Target, an antitoxin SocA-like Panacea domain-containing protein: MNTAFQVADYFLHKASQEEDGSELISNLKLQKLIYYAQGFHLAMYGKPLFAEVIEAWTHGPVCPVLYHAKKQHKNEAVAPNPDFDASVFNKEQQDLLNEIYEVYGQFSAWKLRNLTHTESPWLDNIDSESNKVISHDDLKDYFKNQLN

Starting antibody Fv, numbered sequentially along each chain: VH: DVQLQESGPSLVKPSQTLSLTCSVTGDFSTYSDYSWIRKFPGNRLEYMGYVEYDGDAYYNPSLKSRISITRDTSKNQYYLDLNSVTTEDTATYYCANNLFKYWGQGTLVTVSA VL: DIVLTQSPATLSVTPGNSVSLSCRASQSIDKLLHWYQQKSHESPRLLIKYSTRLASGIPSRFSGSGSGTDFTLSINSVETEDFGMYFCQQQFSLPYTFGGGTKLEIK

The two are predicted to dock like this:
């Protein structure tokens, strides 16, 4: 099982490989990409890609441990990890992460925020006063319906 | 469980700075944002801006450089400063949480010589 | 800014009858549209969030519908405590904006 940091490093590496990428990845956008990666991984393979929790925050799903590690990059670009190693992911996981990046990576952080605000994992957990954790079951149930 | 209360002057002279405080009790979330909204005579509502839990703020462009929204995490208080007020800034001012579920009672501020 | 146009400006109704209030956005806002009630000398009260979701503690006679640009708040069998102002608000883009309001009054 991987970590949310390894998944984030994968997306940051993908962005750095774009020829003169017109759009850099902010902390907010990074949170959304890893959320989609976890959700689809749970739906496709029945188990989490990473163990760190995802919570429902004002501007969408967030992995707090990753967010705080990257918080100086709020709307600014997050630097790629120079020690990035793609081999921590198997072929199926790399294919999934590439698909997530291609489909969702094209959107701005604010567009991704708006998408998540119409999806049940966030909607069903945002009003909780004691526990904003988005469960693996919530993610799996929603994202199974998104597979085609 | 969350309660918000606005406080500050009810009368401010033109060209002065309007300063209001939002006091929050019962909020156990670490990552809450708070907003300021005002209601003009005639029932027009205007969103003024918000401050994030880490202190970053958004301001409505209509208020440009006149507005500042800040927070004191140790007191769980949120502040609105509006500079160079005119009679057109006469309104009822509200603070609200990030979901607009909890609102303060509102405070009427009159700008008059 | 996204303009929200509410209609009618005033709606007169006899208690027990049902009504619908309209909010139209100047561009698509998906379902990021919220409804509030405000009575005289009170703060706004959240009724409906994300176009269709009933807020906690709100009676089931309130419901919402719509997506994109056209949204409706429905009150089934209006009660006397329902009279007051109703506002829509979008949270699709900053600055967030409010509609001009509909006054619901006794006929």
């Amino acid at each position: 099982m991987n970590t949310a940091f390894q998944v984030a490093d994968y997306f940051l590496h993908k962005a750095s490989q774009e020829e003169d990428g017109s759009e850099l990845i902010s902390n907010l956008k990074l949170q959304k990409l890893i959320y989609y990666a976890q959700g689809f991984h749970l739906a496709m393979y029945g188990k989490p890609l990473f163990a760190e929790v995802i919570e429902a925050w004002t501007h969408g799903p967030v992995c707090p441990v990753l967010y705080h590690a990257k918080k100086q990059h709020k709307n600014e670009a997050v630097a790629p990890n120079p020690d990035f190693d793609a081999s921590v992911f198997n072929k199926e996981q790399q294919d999934l992460l590439n698909e997530i990046y291609e489909v969702y990576g094209q959107f701005s952080a604010w567009k991704l925020r708006n998408l998540t605000h119409t999806e049940s994992p966030w909607l069903d957990n945002i009003d909780s006063e004691s526990n904003k954790v988005i469960s693996h079951d919530d993610l799996k149930d929603y994202f199974k319906n998104q597979l085609n | 469980d969350v309660q918000l209360q606005e406080s500050g002057p009810s009368l401010v002279k033109p060209s002065q700075t309007l300063s209001l405080t939002c006091s929050v009790t019962g909020d156990f979330s670490t990552y809450s944002d708070y907003s300021w909204i005002r209601k003009f005579p005639g029932n027009r509502l205007e969103y003024m801006g918000y401050v994030e839990y880490d202190g970053d703020a958004y301001y409505n462009p209509s208020l440009k450089s006149r507005i500042s929204i800040t927070r004191d995490t140790s007191k769980n208080q949120y502040y609105l400063d509006l500079n160079s007020v005119t009679t057109e800034d006469t309104a009822t001012y509200y603070c609200a949480n990030n979901l607009f579920k909890y609102w303060g009672q509102g405070t009427l501020v009159t700008v008059s010589a | 800014d996204i303009v929200l146009t509410q209609s009618p400006a005033t709606l007169s109704v006899t208690p027990g009858n049902s009504v619908s209030l309209s909010c139209r956005a100047s561009q698509s806002i998906d379902k990021l549209l919220h409804w509030y009630q405000q009575k005289s000398h009170e703060s706004p009260r959240l009724l409906i969030k994300y176009s269709t979701r009933l807020a906690s503690g709100i009676p089931s006679r309130f419901s919402g519908s719509g997506s994109g640009t056209d949204f409706t708040l429905s009150i089934n069998s209006v009660e006397t405590e329902d009279f007051g102002m109703y506002f829509c608000q979008q949270q699709f883009s900053l600055p967030y904006t409010f509609g001009g309001g509909t006054k619901l009054e006794i006929k």

All structures and binding outcomes here were computed, and none was tested experimentally.

In round 1, light-chain L to G at position 32, Y to R at 50 and F to Y at 92 were predicted to strongly disfavor binding. Originally, L32 had rested against target N114 and H117, Y50 against target W122 and L123, and F92 against target N114. The variant could not be placed reliably, so lost packing was only a possible cause. The starting sequence remained the working design.

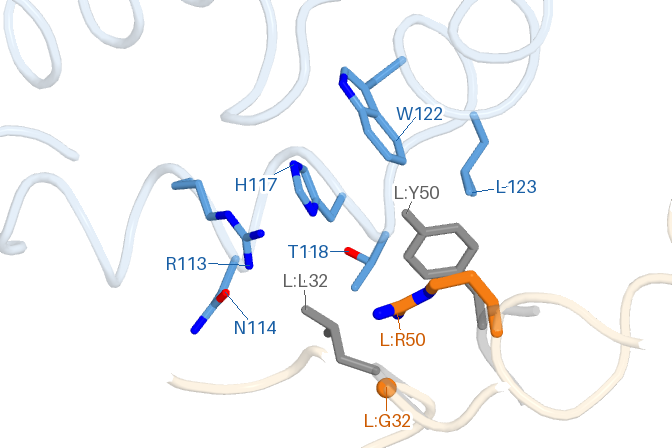
Light-chain Y to R at 50 and L to G at 32 near target N114, H117, W122 and L123, with old side chains gray, new ones orange and target residues blue. Only one of the repeated predictions is pictured each time, with dashes for its possible hydrogen bonds; the text goes by what most predictions agree on, which may be fewer bonds.

In round 2, the complex bearing heavy-chain Y to S at position 31 and Y to F at 50, plus light-chain L to D at 94, was predicted to be looser than with the working design. Y31 had packed against target W57 and H68 and hydrogen-bonded to the latter, whereas serine only grazed target W57 and K132. D94 gave up leucine's packing on target W110, and heavy-chain salt bridges to target K74 disappeared. New packing between F50 and target H59 apparently could not compensate.

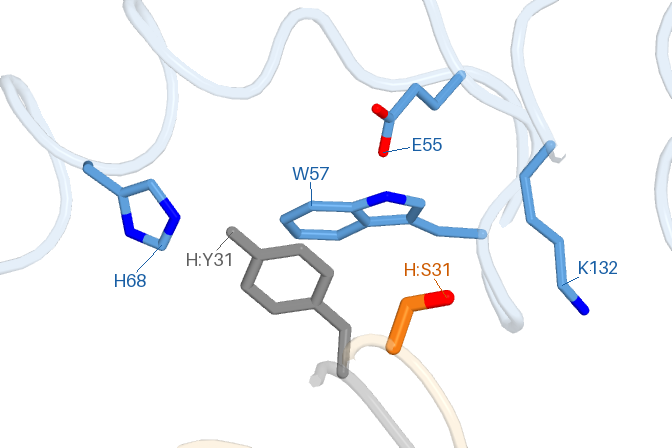
Heavy-chain Y to S at 31 near target W57, H68 and K132.

In round 3, the predicted effect of heavy-chain Y to F at position 31 with light-chain L to F at 32, R to M at 53 and L to F at 94 was a large reduction in binding. No dependable pose emerged. Phenylalanine lacked the hydroxyl of Y31, and methionine could not replace the salt bridge from R53 to target D124, but neither loss was isolated.

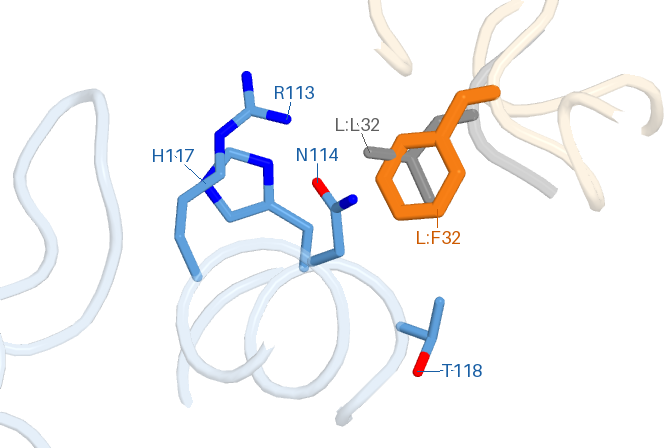
Light-chain L to F at 32 near target N114 and H117.

In round 4, the variant with heavy-chain T to K at position 30, E to D at 52 and D to E at 54, plus light-chain F to D at 92, was predicted to outperform the working design. D92 kept the backbone hydrogen bonds to target W110 and N114 and replaced packing on N114 with a side-chain hydrogen bond, a natural match for that amide. E54 reached target Y67 with a hydrogen bond, while D52 lost the salt bridge to target K74 and K30 made no lasting contact.

Elsewhere, light-chain D30 paired with target K111, light-chain Y50 hydrogen-bonded to target H117, and heavy-chain L99 met target W122. The benefit may have been spread across these contacts. All four substitutions were carried forward.

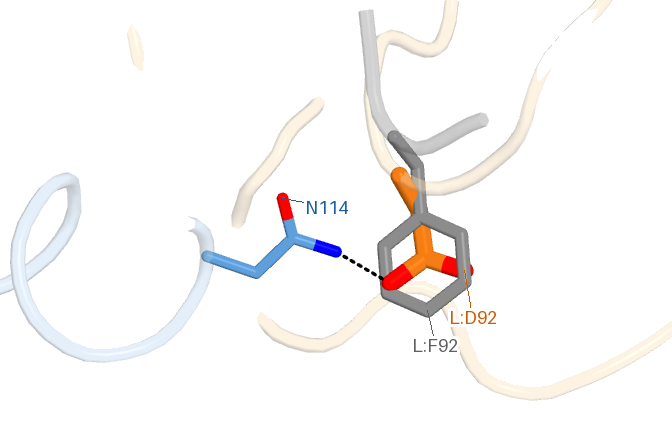
Light-chain F to D at 92 beside target N114.

In round 5, heavy-chain Y to L at position 53 with light-chain K to Q at 49 and Q to F at 91 disfavored binding in the model. Leucine lost tyrosine's packing and hydrogen bond with target Y67, and neutral Q49 lost the salt bridge to target D127. F91 kept the backbone hydrogen bond to target R113. Heavy-chain Y31 also let go of target H68, and the set was dropped.

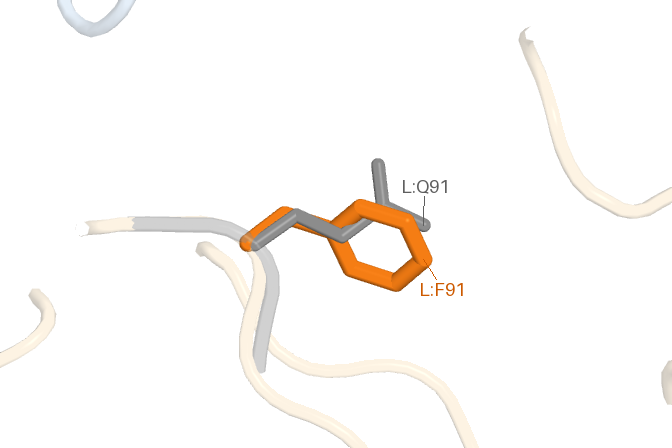
Light-chain Q to F at 91, with no target residue near enough to draw.

In round 6, the complex bearing heavy-chain Y to K at position 102 with light-chain Y to N at 50 and D to P at 92 was computed to be looser. N50 hydrogen-bonded to the backbone of target H117 but no longer covered target H117, W122 and L123 as the ring had. P92 retained only the backbone bonds, K102 made no stable contact, and light-chain D30 lost target K111. New contacts elsewhere seemed insufficient to offset this.

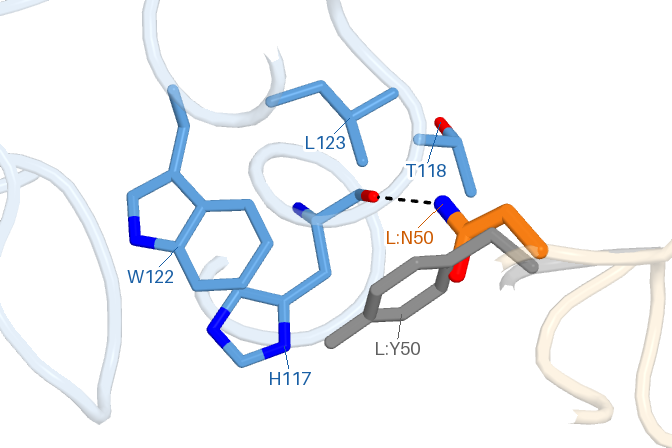
Light-chain Y to N at 50 near target H117, W122 and L123.

In round 7, the expected effect of heavy-chain D to Q at position 33 with light-chain D to T at 30, L to F at 32 and D to M at 92 was a large reduction in binding. The three aspartates had engaged target H59, K111 and N114, respectively. Removing them while enlarging residue 32 may have spoiled the polar fit, although the variant's placement was too uncertain to tell.

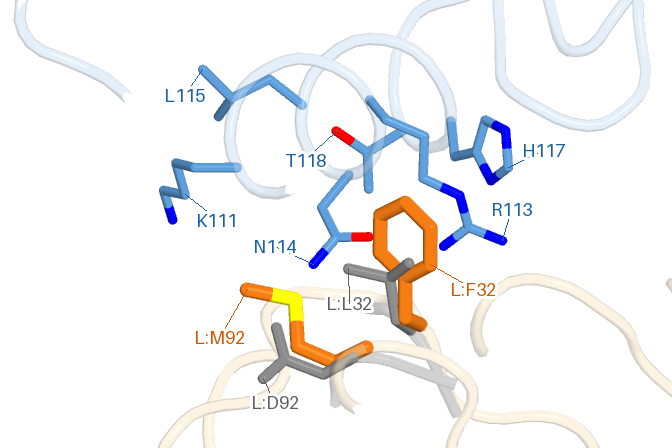
Light-chain L to F at 32 and D to M at 92, laid onto the earlier pose near target K111, N114 and H117.

In round 8, the variant with heavy-chain Y to R at position 53, L to K at 99 and K to R at 101, plus light-chain Y to R at 50, was predicted to perform far worse than the working design. Y53 had packed against target Y67, while L99 and Y50 between them covered target W122, L123 and I126. Positive charges plausibly suited these largely nonpolar surfaces poorly, but there was no reliable pose to inspect.

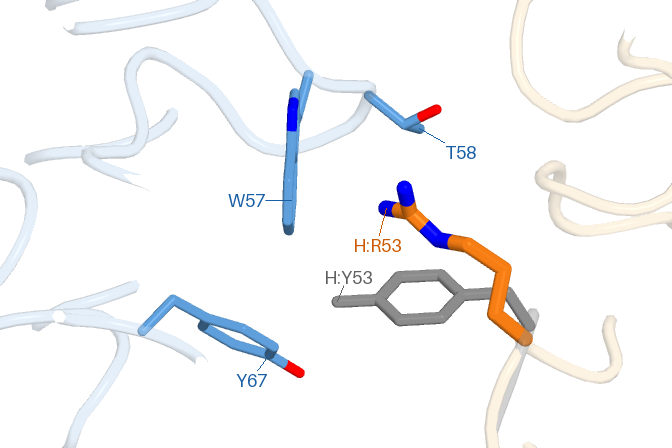
Heavy-chain Y to R at 53, laid onto the earlier pose near target W57, T58 and Y67.

In round 9, heavy-chain Y to L at position 31 and N to E at 98, with light-chain S to L at 93 and Y to K at 96, were predicted to disfavor binding. L31 held target W57 but lost target H68. Y96 had packed against target W110 and hydrogen-bonded to target R113, whereas lysine brought a like charge beside that arginine. A new salt bridge from E98 to the same arginine apparently fell short of compensating, and residue 93 stayed peripheral.

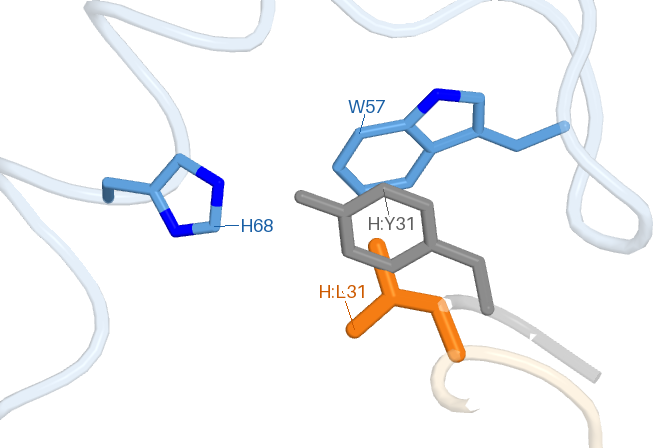
Heavy-chain Y to L at 31 near target W57 and H68.

In round 10, the complex bearing heavy-chain N to Y at position 98 with light-chain Y to L at 50 and Y to S at 96 was expected to be far looser. Its geometry was unresolved. Two rings that had lain against target W122 and W110 were gone, and tyrosine may have been too bulky where N98 had met target T58.

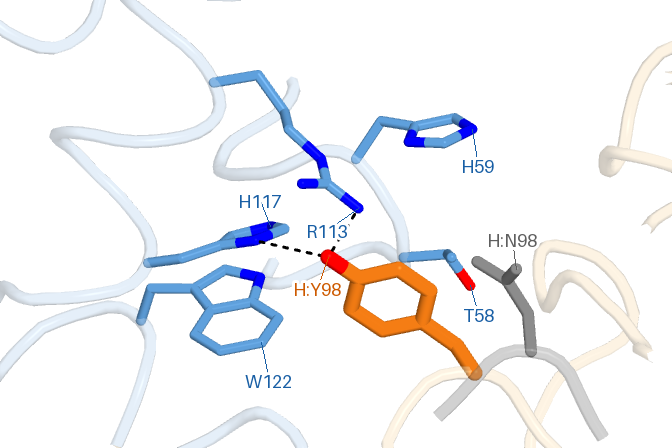
Heavy-chain N to Y at 98 near target T58, H59 and R113.

In round 11, the predicted effect of heavy-chain D to Y at position 56 and K to H at 101, with light-chain K to Y at 49, was roughly neutral. Y56 exchanged a salt bridge with target K74 for packing, H101 grazed target S128, and Y49 lost the salt bridge to target D127. Either those bridges mattered little or new heavy-chain contacts with target N131 offset them. The working design was unchanged.

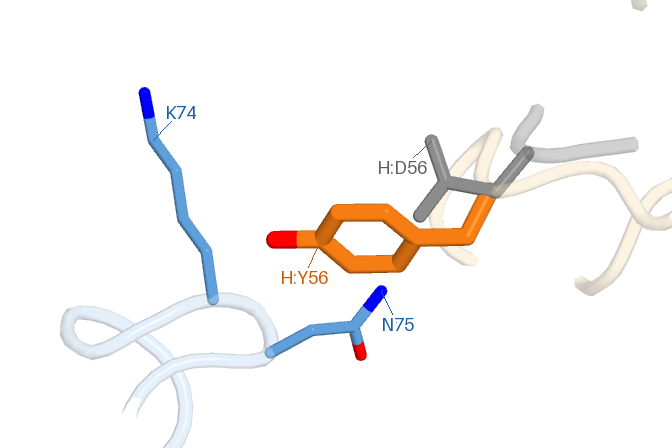
Heavy-chain D to Y at 56 near target K74 and N75.

In round 12, the variant with heavy-chain F to V at position 28, Y to H at 53 and E to D at 54, plus light-chain L to E at 32, performed far worse in the prediction. V28 stayed out of contact, and H53 kept a hydrogen bond to target Y67 but lost the packing. The shorter D54 lost its own bond to that tyrosine. E32 traded packing on target N114 for a salt bridge to target R113 and a hydrogen bond to target H117. These mixed changes did not explain so large a drop.

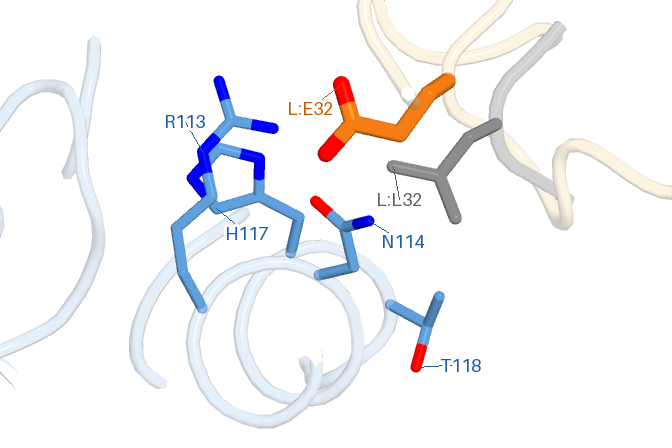
Light-chain L to E at 32 near target R113, N114 and H117.

In round 13, heavy-chain N to D at position 98 with light-chain K to L at 31 and L to H at 32 were predicted to favor binding. L31 settled against target T118, which lysine had only brushed. H32 preserved packing on target N114 and added a hydrogen bond to its backbone, suggesting that a compact polar ring suited this helix. D98 still lay against target T58, and heavy-chain D33 gained packing on target H59. All three substitutions entered the working design, their separate contributions unknown.

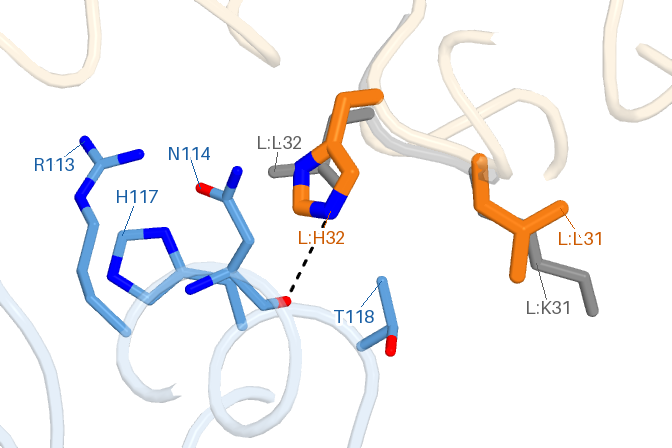
Light-chain L to H at 32 and K to L at 31 near target N114, H117 and T118.

In round 14, the complex bearing heavy-chain Y to R at position 102 and light-chain S to A at 93 was predicted to be about as tight as with the working design. R102 turned a glancing contact with target E129 into a salt bridge, while residue 93 still only skimmed target W110. Heavy-chain D33 lost its packing on target H59, perhaps cancelling any gain. Neither substitution was kept.

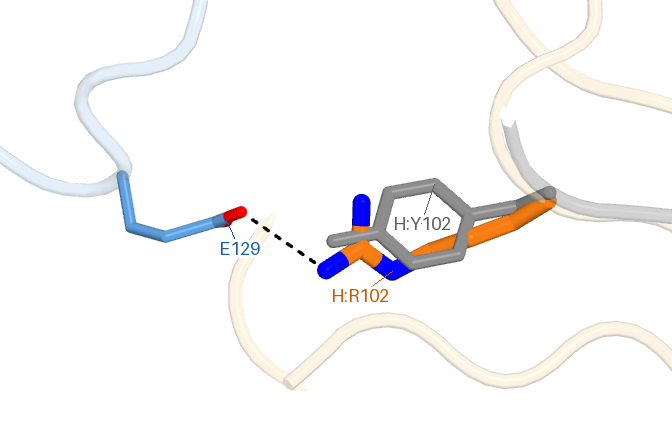
Heavy-chain Y to R at 102 beside target E129.

In round 15, the computed effect of heavy-chain Y to F at position 31 with light-chain Y to R at 50 and L to F at 94 was a large reduction in binding. The original residues had covered target W57 and H68, the patch around target W122, and target W110, respectively. As in rounds 1 and 8, a variant with light-chain R50 had no trustworthy pose, which cast suspicion on that substitution without isolating it.

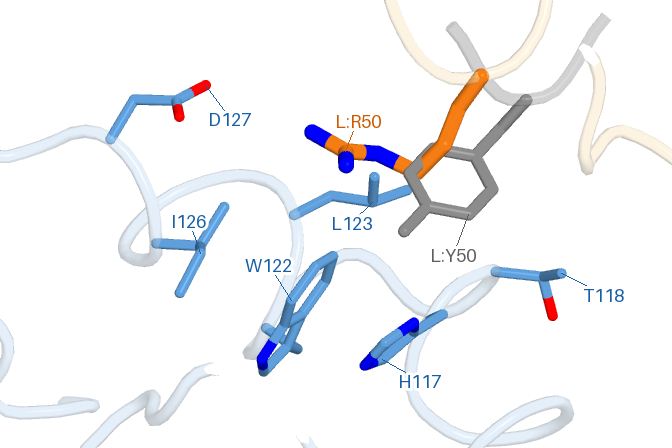
Light-chain Y to R at 50 near target H117, W122 and L123.

In round 16, the variant with heavy-chain Y to F at position 53 and D to G at 98 was predicted to perform better than the working design. F53 gave up the hydrogen bond to target Y67 but packed against both target W57 and Y67, suggesting that the ring mattered more than the hydroxyl. G98 largely withdrew from target T58 and heavy-chain L99 packed there instead, possibly helped by glycine's small size or flexibility. Both substitutions were carried forward.

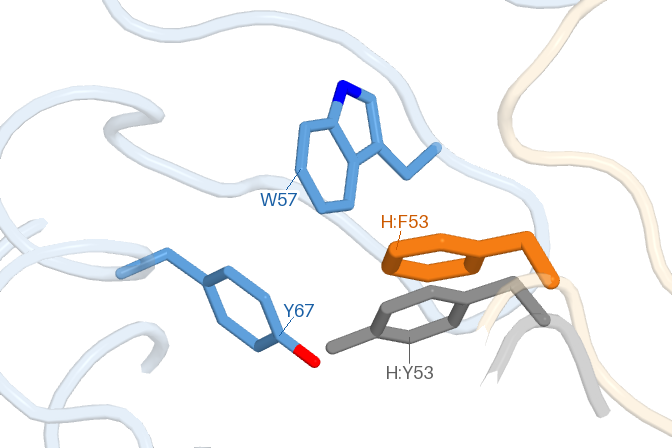
Heavy-chain Y to F at 53 near target W57 and Y67.

In round 17, light-chain L to R at position 94 and Y to F at 96 had an approximately neutral influence on predicted binding. Both new side chains still lay against target W110, though F96 could not hydrogen-bond to target R113. Covering the tryptophan thus seemed more important than that bond. The pair was not adopted.

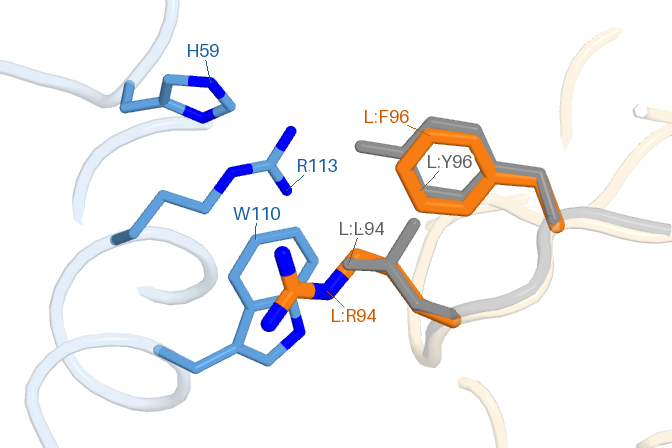
Light-chain Y to F at 96 and L to R at 94 near target H59, W110 and R113.

The best design combined the substitutions of rounds 4, 13 and 16 and was predicted to bind far better than the start: VH: DVQLQESGPSLVKPSQTLSLTCSVTGDFSKYSDYSWIRKFPGNRLEYMGYVDFEGDAYYNPSLKSRISITRDTSKNQYYLDLNSVTTEDTATYYCANGLFKYWGQGTLVTVSA VL: DIVLTQSPATLSVTPGNSVSLSCRASQSIDLHLHWYQQKSHESPRLLIKYSTRLASGIPSRFSGSGSGTDFTLSINSVETEDFGMYFCQQQDSLPYTFGGGTKLEIK

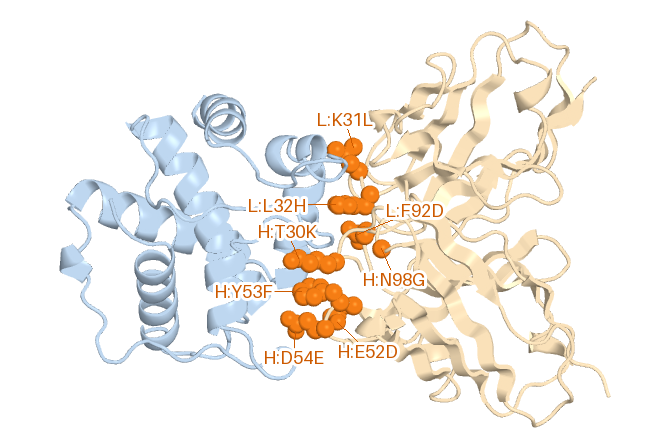
The whole final complex, with the target pale blue, the binder pale orange and side chains that differ from the start as orange spheres.

Overall, the predictions favored aromatic and nonpolar cover for the target's aromatic residues. Heavy-chain Y31 and F53 served target W57, Y67 and H68. Light-chain Y50 and heavy-chain L99 covered the patch around target W122, and light-chain L94 with a ring at 96 covered target W110. Along the target helix from K111 to T118, the favored light-chain set was aspartate at 30 and 92, leucine at 31 and histidine at 32. The preferred heavy chain had glycine at 98 and a glutamate at 54, long enough to reach target Y67 and K71. Light-chain K49 and R53 and heavy-chain K101 supplied positive partners for target D124 and D127, although extra salt bridges did not reliably help.

Because substitutions always came in groups, the warnings remained inferences. The predictions went against every set that replaced heavy-chain Y31 or light-chain Y50, enlarged heavy-chain residue 98, put glycine, phenylalanine or glutamate at light-chain 32, or removed the ring at light-chain 96.